User: The target is retinoid-binding protein 7: MPADLSGTWNLLSSDNFEGYMLALGIDFATRKIAKLLKPQKVIEQNGDSFTIQTCSSLRNYLVKFKVGEEFEEDNKGLDNRKCTSLVTWENDKLTCVQRGEKKNRGWSHWIEGDQLHLEMFCEGQVCKQTFQRA
The starting design is a 72-residue minibinder: SRAAIRRARKALREQEDLVELTKEVIAMGEEAARAGRPKYTPEFMESLRQQLRKSKVEAARMRRELERMERQ
How does it sit on the target?

Expert: Every structure and outcome here is a computed prediction, with no laboratory measurement behind it. The binder's first helix lies along a target helix and the loop that follows. Binder Val25 meets target Ala29 and Ile33, Leu21 meets target Lys32 and Ile33, Leu18 rests on target Leu36 and Leu37, and Glu14 forms a salt bridge with target Lys38. From the binder's second helix, Phe44, Gln51 and Lys54 reach the target loop carrying Ser57 and Leu58.

User: Binder Thr22, in the first helix, grazes target Ile33. What does Thr22→Ile do?

Expert: It is predicted to destabilize the complex strongly. No reliable pose emerges, so the cause is uncertain, though there may be little room for a larger side chain.

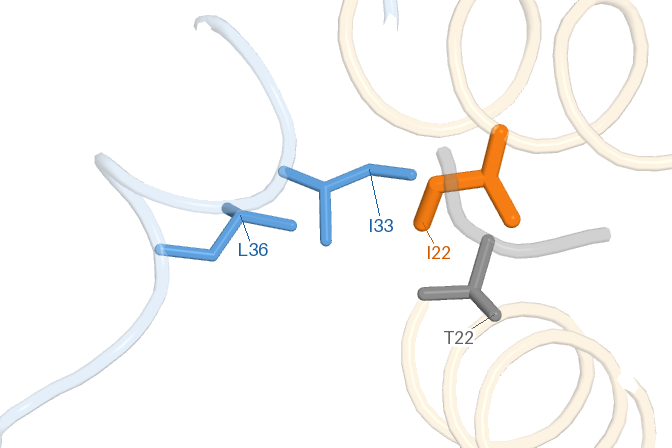
Thr22→Ile beside target Ile33 and Leu36, with the old side chain gray, the new one orange and target residues blue. Dashes in these pictures mark polar contacts in a single prediction; the description keeps to bonds found in a majority of the models.

User: What about Glu16→Leu + Gly29→Asp + Gln51→Ala? The first two, in the first helix, lack steady contacts, while Gln51 hydrogen-bonds to target Ser57 and leans on target Leu58.

Expert: This trial is predicted to destabilize the complex. The binder cannot be placed with confidence, and the effects of the three substitutions cannot be separated.

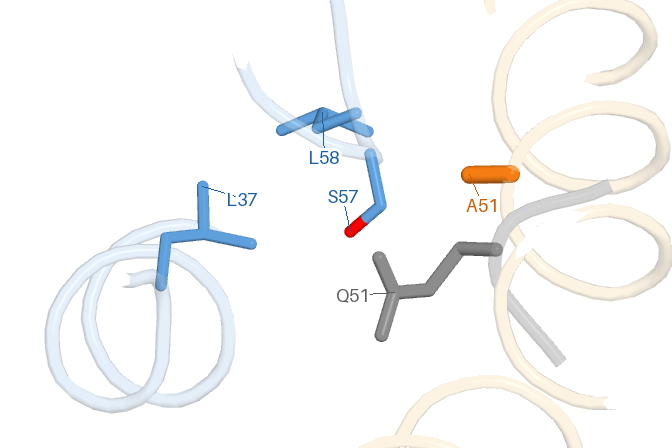
Gln51→Ala with target Leu37, Ser57 and Leu58.

User: And Leu21→Tyr + Phe44→Val + Gln51→Asp? Leu21 lies on target Lys32 and Ile33, Phe44 on target Leu58, and Gln51 on target Ser57 and Leu58.

Expert: A large destabilization is predicted, with no dependable pose. Changing size or charge at three contact positions may disturb the fit of both helices.

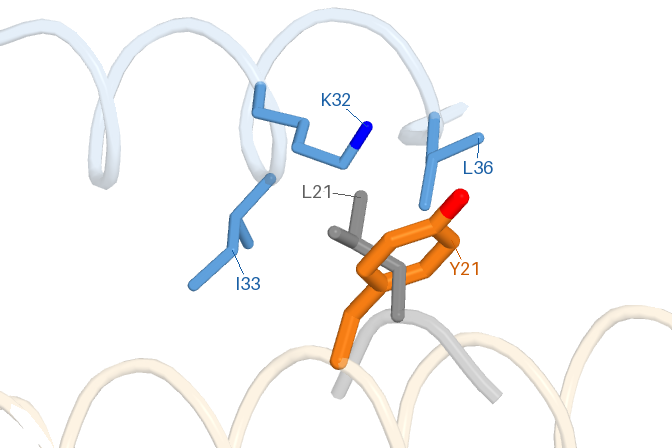
Leu21→Tyr with target Lys32, Ile33 and Leu36.

User: How does Leu21→Val + Lys23→Arg + Gly29→Glu fare? Of these first-helix residues, only Leu21 has steady partners, target Lys32 and Ile33.

Expert: It is predicted to stabilize the complex and becomes the current lead. Val21 sits against target Lys32 and Leu36, while Arg23 and Glu29 make no lasting contact. Binder Val25 also gains target Lys32, and Tyr40, in the binder's loop, now rests on target Asp27 and hydrogen-bonds to the backbone of target Ala29. The smaller valine may let the helix settle differently, and replacing glycine may steady it, but neither effect is isolated.

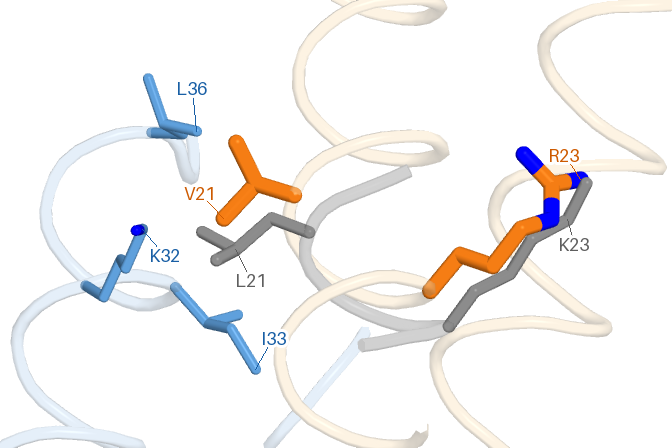
Leu21→Val + Lys23→Arg with target Lys32, Ile33 and Leu36.

User: On that lead, what of Asp17→Gly + Leu18→Arg + Tyr40→Phe? Asp17, in the first helix, brushes target Leu36, Leu18 covers target Leu36 and Leu37, and Tyr40 has the contacts just described.

Expert: Together they are predicted to destabilize the complex severely, and the pose becomes uncertain. Each could contribute: glycine loosens helices, arginine brings charge to a nonpolar patch, and phenylalanine lacks tyrosine's hydrogen-bonding hydroxyl.

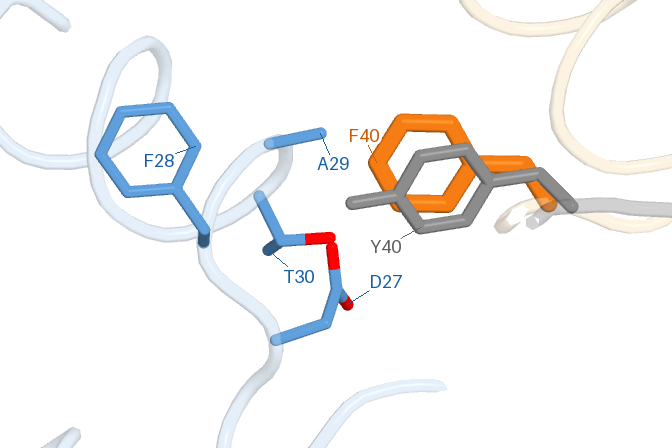
Tyr40→Phe, laid onto the earlier design's pose, with target Asp27, Phe28, Ala29 and Thr30.

User: And Glu16→Leu + Phe44→Leu + Gln51→Ala? Glu16 has no steady partner, Phe44 now lies on target Ala29, and Gln51 still engages target Ser57 and Leu58.

Expert: The prediction is a less stable complex. Leu16 finds no partner, Leu44 only skims target Arg59, and Ala51 keeps just target Leu58. Binder Val25 loses target Lys32, and binder Lys54 loses a hydrogen bond to the backbone of target Ser57. Which change is responsible is unclear.

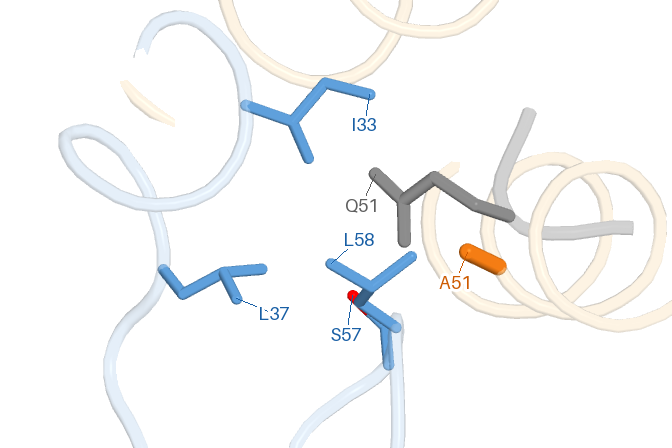
Gln51→Ala with target Ile33, Leu37, Ser57 and Leu58.

User: What happens with Asp17→Asn + Tyr40→His + Ser55→Tyr? Asp17 grazes target Leu36, Tyr40 engages target Asp27 and Ala29, and Ser55, in the second helix, brushes target Ser57.

Expert: They are predicted to destabilize the complex greatly, leaving no trustworthy pose. Histidine may be too short for tyrosine's hydrogen bond, or the new ring at 55 may crowd the target loop.

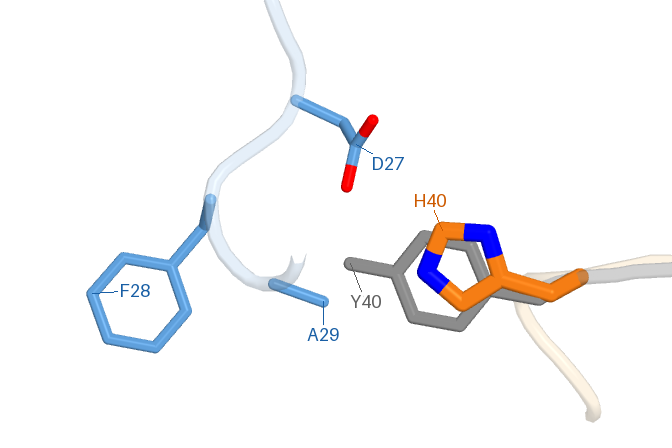
Tyr40→His, laid onto the earlier design's pose, with target Asp27, Phe28 and Ala29.

User: And Ser55→Ala alone, at that light contact with target Ser57?

Expert: Predicted stability is essentially unchanged, so the current lead keeps serine. Alanine makes no steady contact, which suggests the serine hydroxyl contributes little.

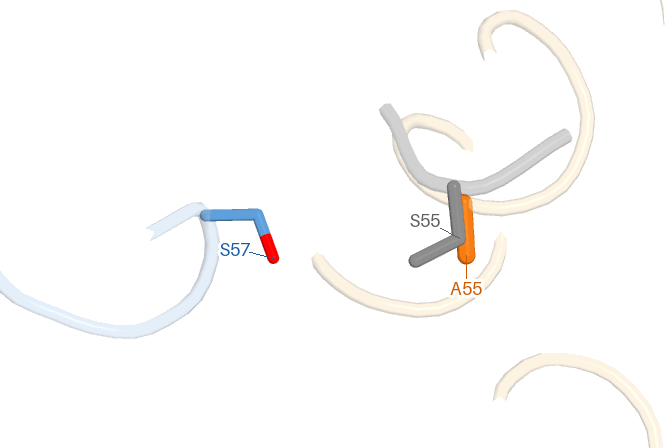
Ser55→Ala with target Ser57.

User: What does Gln51→Ala do by itself? The glutamine hydrogen-bonds to target Ser57 and lies against both it and target Leu58.

Expert: This substitution is predicted to stabilize the complex and joins the current lead. Ala51 keeps target Leu58, but the hydrogen bonds from binder positions 51 and 54 to target Ser57 disappear. The contacts do not explain the gain, though alanine's small size and preference for helices might. The result also suggests that Glu16→Leu, Phe44→Leu or both caused the setback when they accompanied it.

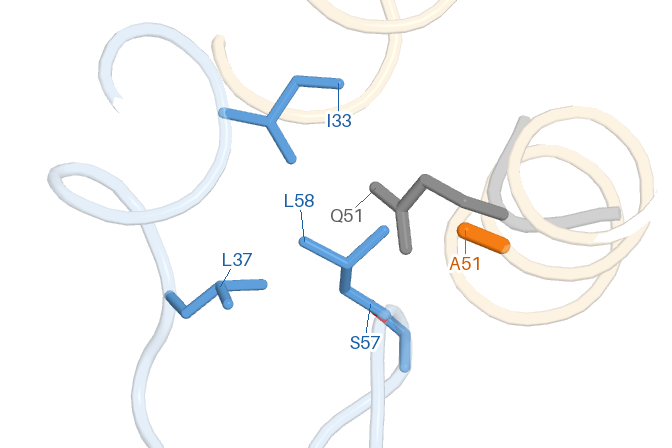
Gln51→Ala with target Ile33, Leu37, Ser57 and Leu58.

User: How about Asp17→Phe + Val21→Glu + Tyr40→Phe? Asp17 skims target Leu36, Val21 meets target Lys32 and Leu36, and Tyr40 now hydrogen-bonds to target Asp27 while touching target Ala29.

Expert: Strong destabilization is predicted. Yet Phe17 rests on target Leu36, Glu21 keeps valine's partners, and binder Glu21 and Glu24 both form salt bridges with target Lys32. Phe40 retains the ring contacts without the hydrogen bond. Losing that bond, or partly burying a charge at 21, may cost more than the salt bridges return.

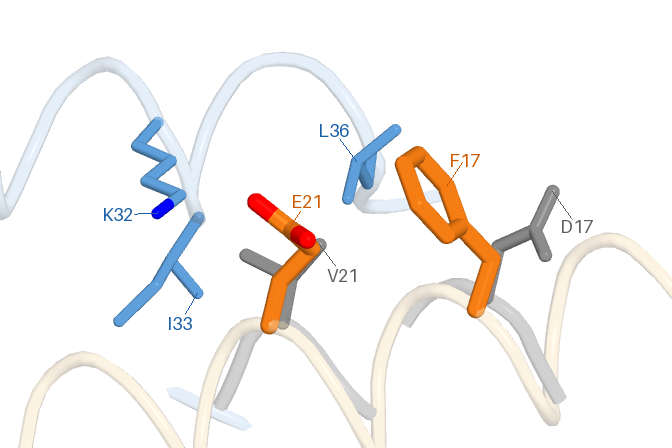
Val21→Glu + Asp17→Phe with target Lys32, Ile33 and Leu36.

User: And Glu24→Ser + Glu29→Asp + Phe44→Leu? In the first helix, Glu24 grazes target Lys32 and Glu29 has no partner, while Phe44 now just reaches target Thr30 and Arg59.

Expert: This set is predicted to destabilize the complex sharply. Ser24 and Asp29 have no steady contacts, and Leu44 brushes target Asp27, Thr30 and Arg59. Such small shifts explain little, but serine and aspartate both favor helices less than glutamate does.

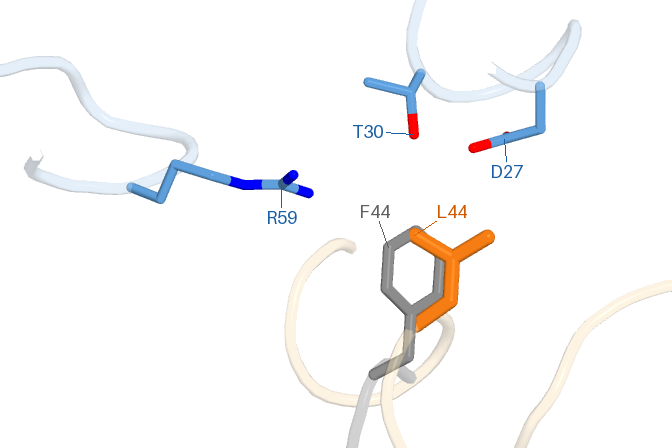
Phe44→Leu with target Asp27, Thr30 and Arg59.

User: What about Phe44→Glu alone, where the ring lightly touches target Thr30 and Arg59?

Expert: The complex is predicted to be far less stable, with no reliable pose. Although glutamate could in principle pair with target Arg59, the ring apparently matters more than its light contacts suggest, perhaps by supporting the binder's own fold.

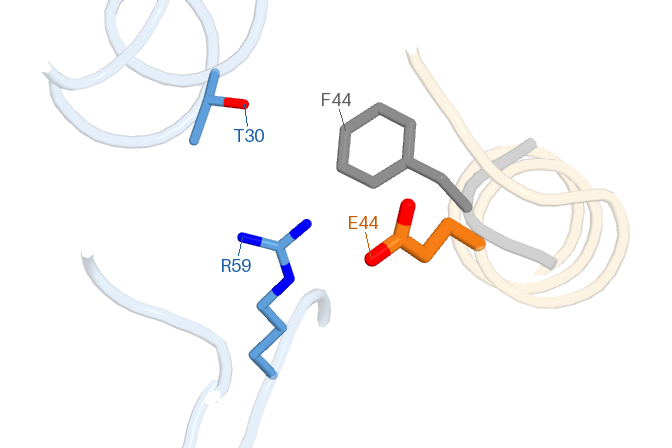
Phe44→Glu with target Thr30 and Arg59.

User: Binder Lys54 lies against target Ser57. What does Lys54→Gln do?

Expert: It is predicted to destabilize the complex greatly. Glutamine keeps the same partner, so the contacts offer no explanation. Positive charge or side-chain length may matter here.

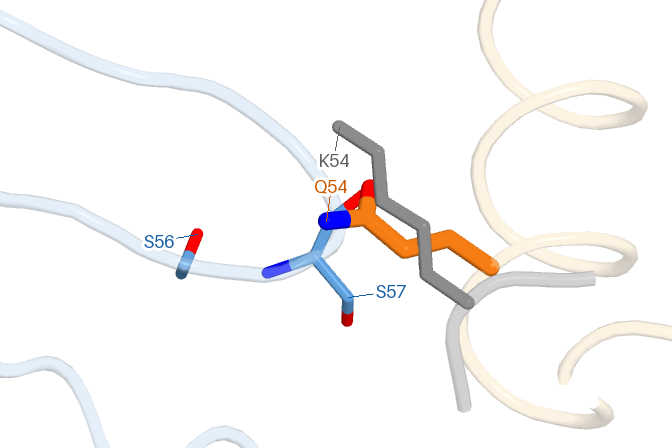
Lys54→Gln with target Ser56 and Ser57.

User: And Leu18→Arg + Ala51→Leu + Ser55→Thr? Leu18 covers target Leu36 and Leu37, Ala51 meets target Leu58, and Ser55 now has no steady contact.

Expert: Severe destabilization is predicted, and the binder has no clear placement. Both trials containing Arg18 fare badly, consistent with a need for a nonpolar residue there, but neither isolates it. Leucine at 51 could also be too bulky.

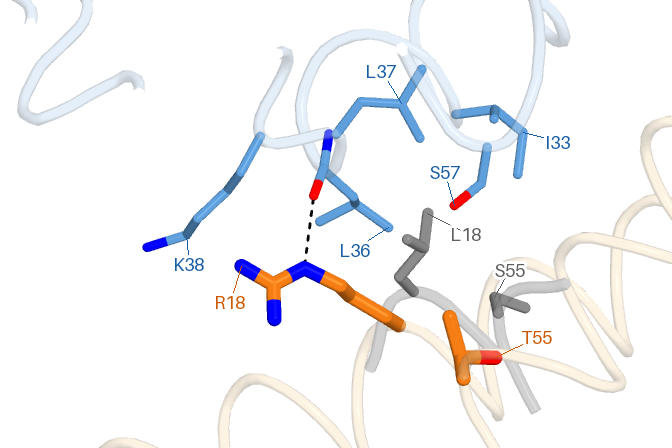
Leu18→Arg + Ser55→Thr with target Ile33, Leu36, Leu37, Lys38 and Ser57.

User: What comes of Phe44→Tyr + Ser47→Val + Lys54→Arg, all in the second helix? Phe44 skims target Thr30 and Arg59, Ser47 has no partner, and Lys54 touches target Ser57.

Expert: They are predicted to stabilize the complex, and all three enter the current lead. Tyr44 hydrogen-bonds to target Thr30, and both Tyr44 and Val47 lie against target Arg59. Arg54 stays on target Ser57 and hydrogen-bonds to its backbone, while binder Tyr40 loses its packing against target Ala29. Keeping the ring and the positive charge while adding contacts probably helps, although the credit cannot be divided.

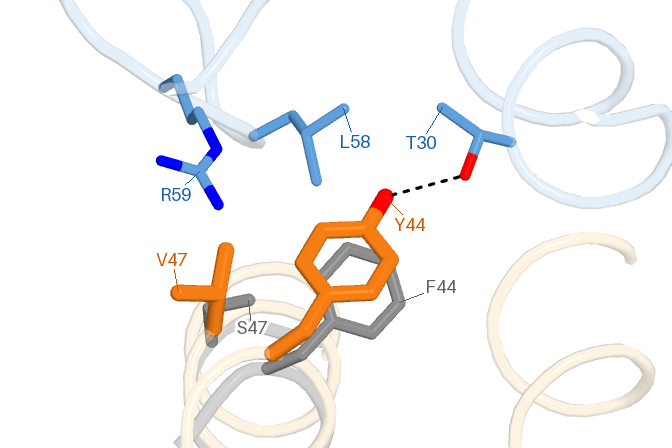
Phe44→Tyr + Ser47→Val with target Thr30, Leu58 and Arg59.

User: With Val47 resting on target Arg59, what does Val47→Trp do?

Expert: It is predicted to destabilize the complex strongly. No dependable pose remains, possibly because tryptophan is too large for the space beside the target loop.

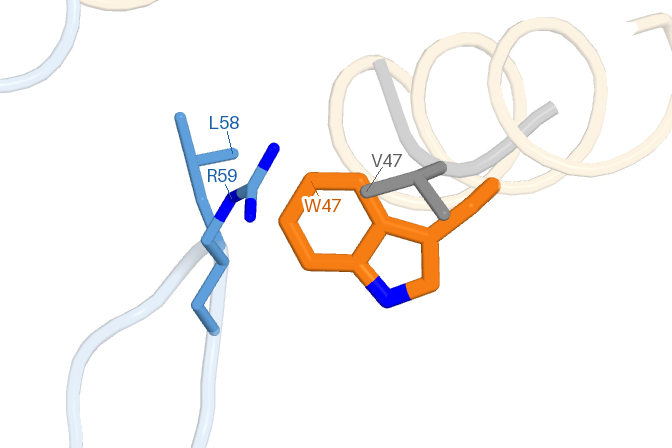
Val47→Trp with target Leu58 and Arg59.

User: Which design is best overall?

Expert: The best carries Leu21→Val + Lys23→Arg + Gly29→Glu + Phe44→Tyr + Ser47→Val + Gln51→Ala + Lys54→Arg. Its interface is modelled with confidence, and its complex is predicted to be far more stable than the starting one.

Its sequence is: SRAAIRRARKALREQEDLVEVTREVIAMEEEAARAGRPKYTPEYMEVLRQALRRSKVEAARMRRELERMERQ

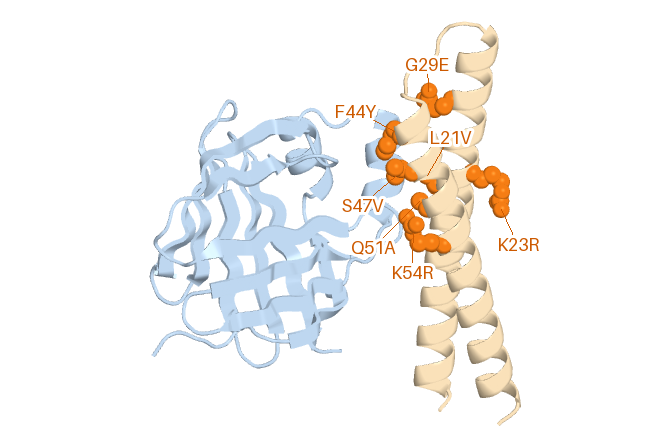
The whole final complex, with the target pale blue, the binder pale orange and side chains that differ from the start as orange spheres.

User: What does this target want from a binder?

Expert: The predictions favor modestly sized, mostly nonpolar side chains along the target helix. Binder Leu18, Val21, Thr22 and Val25 cover target Ala29, Lys32, Ile33, Leu36 and Leu37. Polar partners flank that patch: binder Glu14 pairs with target Lys38, while target Asp27 takes a salt bridge from binder Lys39 and a hydrogen bond from binder Tyr40.

On the binder's second helix, they favor tyrosine at 44 for target Thr30 and Arg59, a compact valine at 47 for target Arg59, alanine at 51 for target Leu58, and a long, positive side chain at 54 for target Ser57.

Single substitutions argue against isoleucine at binder position 22, glutamate at 44, tryptophan at 47 and glutamine at 54. Less directly, the combined trials argue against placing charge at 18 or 21, or giving up the hydroxyl of binder Tyr40.